Designing a minibinder against a Sushi domain-containing protein

The target was a Sushi domain-containing protein from Entelegynae, possibly a single domain of it.

Target sequence: MRKRNVNTGIVCSSNIGSWNRCPWIRNKLKNGRVKIRSRGRIAKFLCEPGYELAGKRFATCVRGQWNNPIPVCVSRGCHRPPHVDNGRVTMMYRGAVLMYDCLPGYTLEGGASIYCDGRRWSAEPPTCTGYENYQQPNDLFNPTKNVF

Starting binder sequence: MLSEEDKKFLKKELKKVSKKKDAKEFKKMAKKVIKNAKNPYLKSLLVDFLEEVSGDNTEDNSDIEEFIEYQIEESEQ

Folding the sequences together gives this model.
Amino acid sequence: MRKRNVNTGIVCSSNIGSWNRCPWIRNKLKNGRVKIRSRGRIAKFLCEPGYELAGKRFATCVRGQWNNPIPVCVSRGCHRPPHVDNGRVTMMYRGAVLMYDCLPGYTLEGGASIYCDGRRWSAEPPTCTGYENYQQPNDLFNPTKNVF
Amino acid sequence: MLSEEDKKFLKKELKKVSKKKDAKEFKKMAKKVIKNAKNPYLKSLLVDFLEEVSGDNTEDNSDIEEFIEYQIEESEQ
């Protein structure tokens, strides 16, 4: 016979400031809403109207850590970002998310993606730096088009 | 982890649950889904989730249905 004790929050100290709880997340989705279920172990992510969810729509709490990163709510309306020399951009979510990779011989410095929150990009675009004396692409037409 | 037969069963039962108007039928089917889940942590999550769901709150019923669908999707990847 299972007995439920629902006097106050004091009786269930494991529900208050527990070391095995996941970090507080209810205010971590800009332009969106986080619903908490299953005694704080399930997070559902929803975006406000006019935004799209980029990322996983649920996370679960496993040993004190959310098992998915917090998604982002994206929308169009940001200014065109600066060009990235020696790089390529792939647009996702109708231009609200930009994914970058670098041409062969260059290393990506910074974040590989940025997103628009309806007003501002989440970060500056990355830079592609590096191996400037690589000659194979100049002497040969290399149709390598790997996109991640 | 869900077997392919269990996934097929769960998808079929979720379709039936979304058409149900009776809160007791919804909970009965949700408990059947929970019983068939093999992952003990997933079971624990669903038990607590189901206890939070009011039978007459359609948003809460939709949330647990969506969570189960999400778990099936993730297990297929």

All structures and binding outcomes described here were predicted by computation, and none was measured in an experiment.

The first variant put F67Y into the starting binder, which served as the baseline, and predicted binding went down. In the binder's helix 4, F67 had packed against the target's I42, F58 and T60, a largely nonpolar patch on its strands. Tyrosine kept I42 and F58 but traded packing on T60 for a hydrogen bond. The binder's Y41 and S44 also lost their hydrogen bonds to the target, suggesting that making room for the hydroxyl disturbed the fit elsewhere.

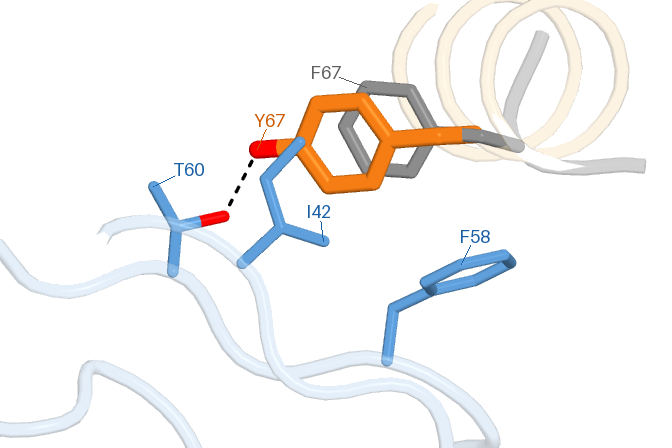
F67Y is shown with the old side chain in gray, the new one in orange, and target residues I42, F58 and T60 in blue. Each close-up shows one of several predicted models, with close polar atoms joined by dashes; only those that persist from model to model count as bonds in the text.

Carrying F67Q, the binder was predicted to attach far less firmly. Glutamine replaced the ring with a flexible, polar amide, and the variant could not be placed reliably on the target. The likely cause was the loss of a nonpolar surface to cover the target's I42, F58 and T60.

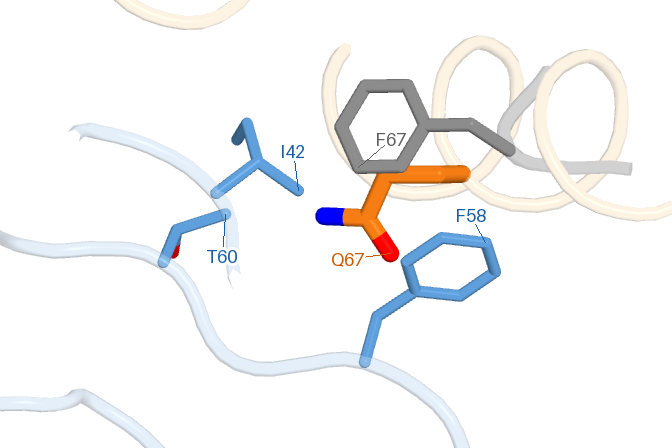
F67Q is shown with target residues I42, F58 and T60.

The E51R variant, set against the baseline, was computed to be a roughly equivalent binder. Neither glutamate nor arginine at this helix 3 position made steady contact with the target, which probably explains why reversing the charge mattered so little. New contacts elsewhere, from the binder's Y70 to the backbone of target F58 and from its E74 to target K56, brought no clear gain, and the mutation was not kept.

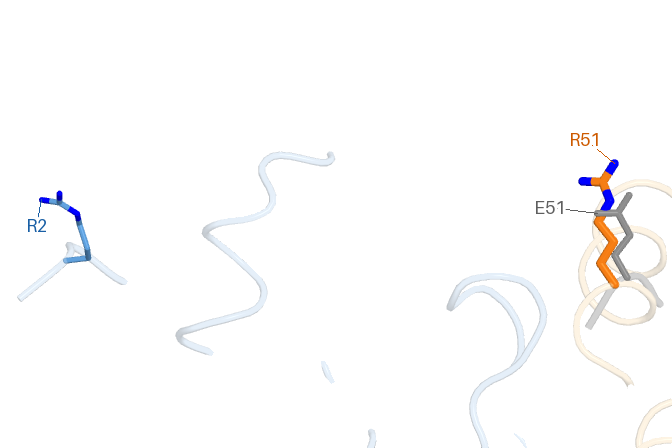
E51R is shown with target residue R2.

For this binder, Y70M hindered predicted binding. The helix 4 tyrosine had rested against the target's R57 and F58 and hydrogen-bonded to its N68, whereas methionine touched only F58. The binder's E74 picked up a hydrogen bond to N68, but its D63, E73 and E74 lost their salt bridges to target R37, R57 and K56, respectively. The ring may have helped hold the helix where those charges could pair.

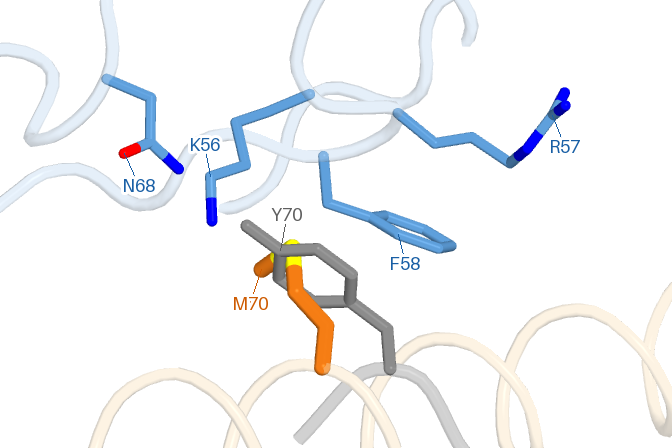
Y70M is shown with target residues K56, R57, F58 and N68.

E74W appeared strongly detrimental to modelled binding. Near the end of helix 4, E74 had formed a salt bridge with K56 in a target loop. With tryptophan there, no dependable bound structure emerged. Losing the charge, adding a bulky ring, or both could have been responsible.

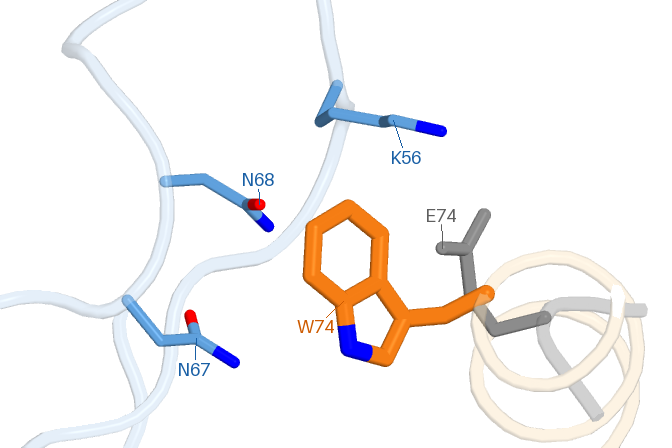
The E74W variant is laid onto the baseline's pose, with target residues K56, N67 and N68.

When F67W was applied, predicted binding fell sharply. Tryptophan still lay against the target's I42 and F58 and, like tyrosine, hydrogen-bonded to T60 instead of packing on it. The binder's L45 also lost touch with target T60, and its E59 lost the salt bridge to target R33. These modest shifts did not fully explain so large a drop, though the bigger ring may have fitted poorly in a space suited to phenylalanine.

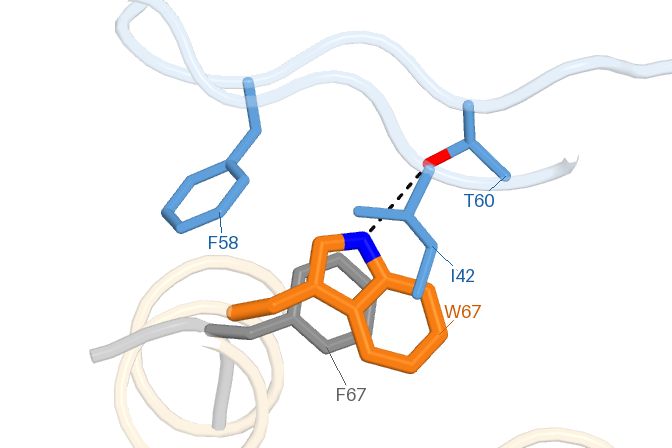
F67W is shown with target residues I42, F58 and T60.

With E52D, the binder was expected to attach about as firmly as before. From helix 3, E52 had leaned on the target's R37 and S38 and hydrogen-bonded to the backbone of its S38 and R39. The shorter aspartate retained only the bond to S38. A carboxylate that reached this backbone seemed to be enough, but it offered no advantage, so the baseline kept E52.

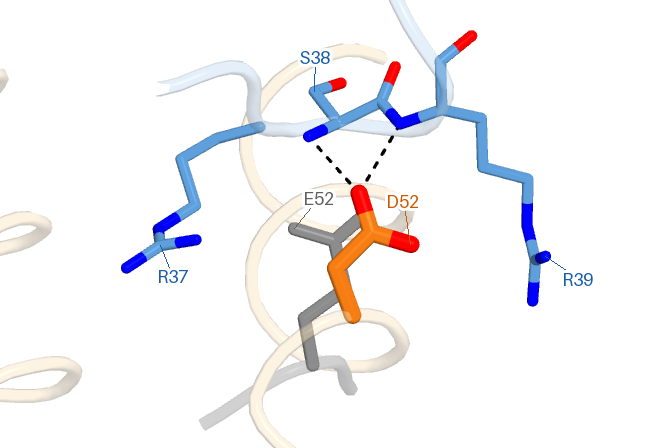
E52D is shown with target residues R37, S38 and R39.

Compared with the baseline, the D48N variant was a much weaker predicted binder. D48, in helix 3, had sat against the target's S38 and R39 and formed a salt bridge with its R41. The asparagine variant gave no trustworthy complex to inspect. Because asparagine is nearly the same size as aspartate but neutral, the result pointed to a need for the negative charge.

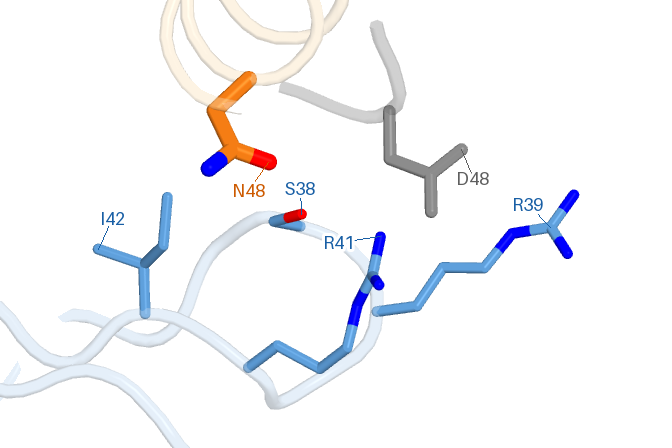
The D48N variant is laid onto the baseline's pose, with target residues S38, R39, R41 and I42.

E52F greatly hindered computed binding, and the binder's position on the target became uncertain. A phenylalanine side chain cannot accept the hydrogen bonds that glutamate had received from the backbone of target S38 and R39. Since aspartate had been tolerated, this site probably needed a polar acceptor, lacked room for a ring, or both.

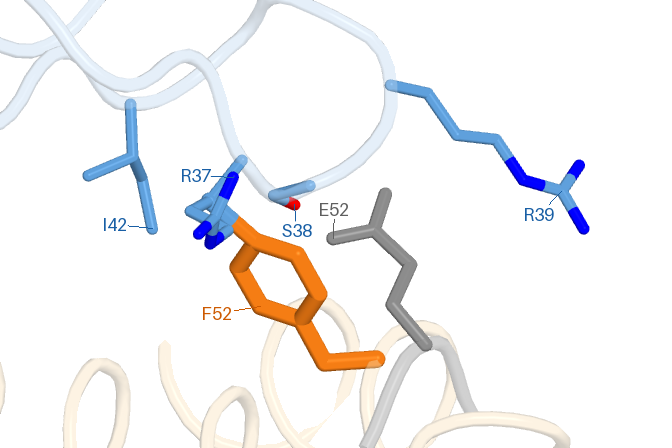
E52F is shown with target residues R37, S38, R39 and I42.

F67H appeared highly detrimental to predicted binding. No convincing bound arrangement was found. Histidine is aromatic but smaller and more polar than phenylalanine, so it was presumably a poor partner for the target's I42, F58 and T60. Every replacement tried at binder position 67 had added polarity and changed the shape, and every one had fared worse.

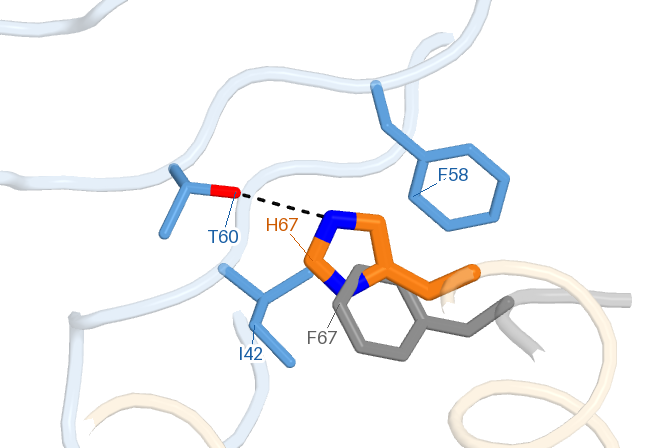
F67H is shown with target residues I42, F58 and T60.

When Y41F was applied to the binder, predicted binding went up. The helix 3 tyrosine had touched the target's C61 and hydrogen-bonded to its backbone. Phenylalanine settled against target V62 instead, while the binder's E74 gained packing on target K56. A nonpolar contact may have been worth more here than the hydrogen bond, since a hydroxyl must give up bonds to water to form one at an interface. This variant became the baseline.

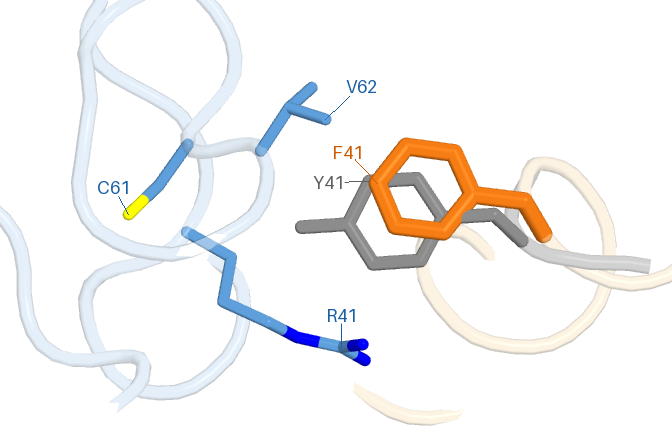
Y41F is shown with target residues R41, C61 and V62.

Carrying I64F on top of Y41F, the binder was predicted to attach more firmly. Neither isoleucine nor phenylalanine at this helix 4 position touched the target steadily, and the only new contact was packing between the binder's D63 and the target's K44. The contacts did not clearly explain the gain, although the larger side chain might have adjusted the packing of the binder's own helices. The baseline now carried both Y41F and I64F.

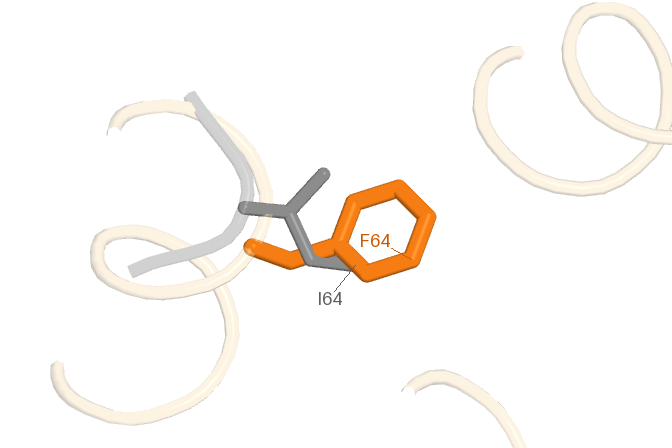
I64F is shown with no target residue close enough to be drawn.

The F49A variant, set against this new baseline, was computed to be a far weaker binder. From helix 3, F49 had packed against the target's R37 and I42, whereas alanine only grazed its S38. The binder's F64 now reached R37 and I42, and its F41 reached target T60, but these contacts evidently could not make up for the missing ring.

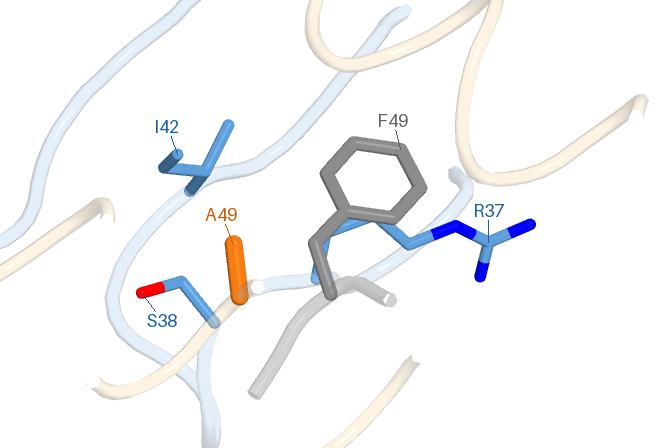
F49A is shown with target residues R37, S38 and I42.

For this binder, L45Q hindered modelled binding. Glutamine at this helix 3 position preserved the backbone hydrogen bond with target S38 and the contact with target I42, but it lay against the target's T60 instead of its R41. Placing an amide on this largely nonpolar surface probably carried a cost in shedding water that leucine had avoided.

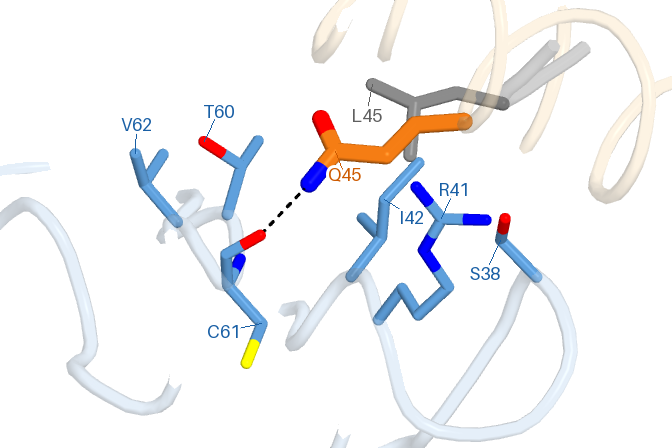
L45Q is shown with target residues S38, R41, I42, T60, C61 and V62.

E59Q appeared inconsequential for predicted binding. In helix 4, E59 had formed salt bridges with the target's R33 and K35. Glutamine merely brushed target K35 and K44, while the binder's L45 gained contact with target T60. Those salt bridges seemed dispensable, perhaps because the binder's nearby D60 and D63 still supplied negative charge to this basic region. The mutation was not carried forward.

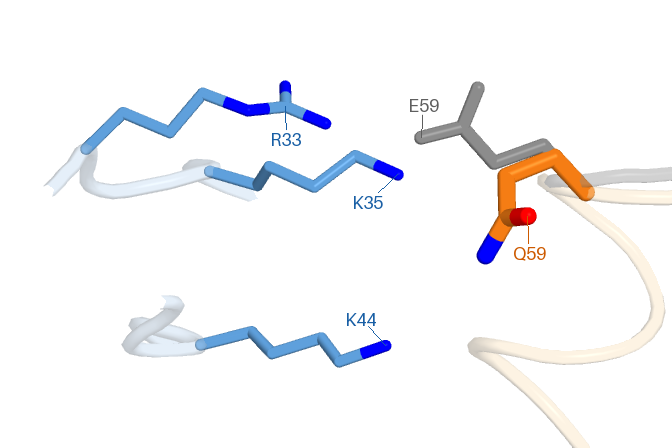
E59Q is shown with target residues R33, K35 and K44.

When D48I was applied, computed binding went down. Isoleucine stayed against the target's S38 and R39, but target R41 lost both its salbridge partner at this position and a hydrogen bond from the binder's S44. As with D48N, removing the charge was the likely cost. The contacts did not reveal why isoleucine suffered less than asparagine, and the two were compared with different baselines.

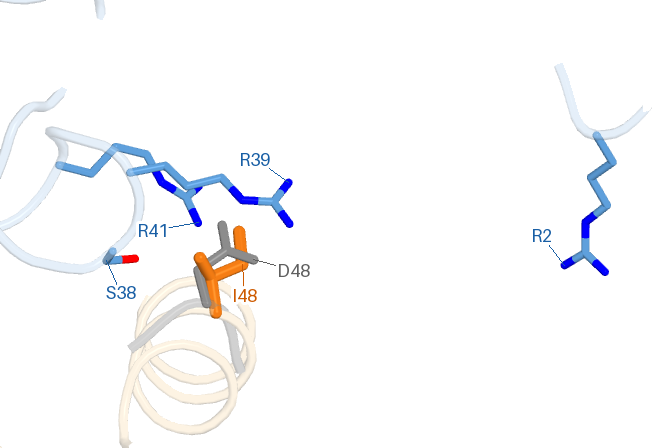
D48I is shown with target residues R2, S38, R39 and R41.

Carrying F49N, the binder was expected to attach much less firmly, and no reliable binding geometry emerged. The small, polar asparagine was unlikely to reproduce the ring's packing against target I42 and R37. Together with F49A, this suggested that the position needed a large nonpolar side chain.

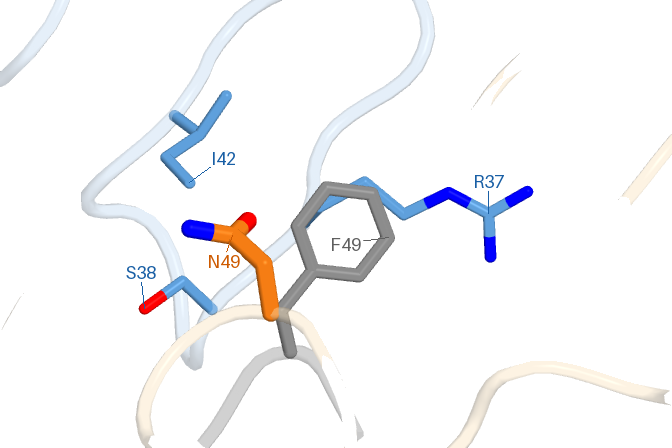
The F49N variant is laid onto the baseline's pose, with target residues R37, S38 and I42.

The best design overall carried Y41F and I64F. It was predicted to bind far better than the starting binder, and its interface was modelled with confidence.

Final binder sequence: MLSEEDKKFLKKELKKVSKKKDAKEFKKMAKKVIKNAKNPFLKSLLVDFLEEVSGDNTEDNSDFEEFIEYQIEESEQ

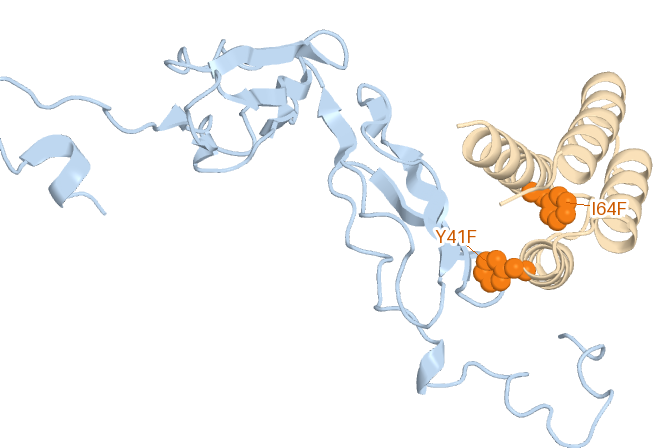
The final complex is shown with the target in pale blue, the binder in pale orange, and the binder's changed side chains, F41 and F64, as orange spheres.

Against this target, the predictions favored a binder whose helices 3 and 4 covered the target's I42, F58 and T60 with closely fitting nonpolar side chains. On the binder, that meant phenylalanine at 49 and 67 and leucine at 45, with tyrosine at 70 extending the packing toward target R57 and N68. Phenylalanine was also preferred at binder position 41, beside target V62, and at 64, where its benefit seemed indirect.

Around that center, the predictions favored acidic binder residues facing the target's arginines and lysines, though not all counted equally. The binder's D48, paired with target R41, had the clearest case, and its E74 was worth keeping opposite target K56, although only tryptophan was tried in its place. Binder position 52 accepted either acid against the backbone of target S38, while 51 tolerated a reversed charge and 59 a neutral amide. The changes to avoid in the binder were adding polarity at 45, 49 or 67, shrinking 49, enlarging 67, removing the ring at 70, neutralizing 48, and putting bulky aromatics in place of the acids at 52 or 74.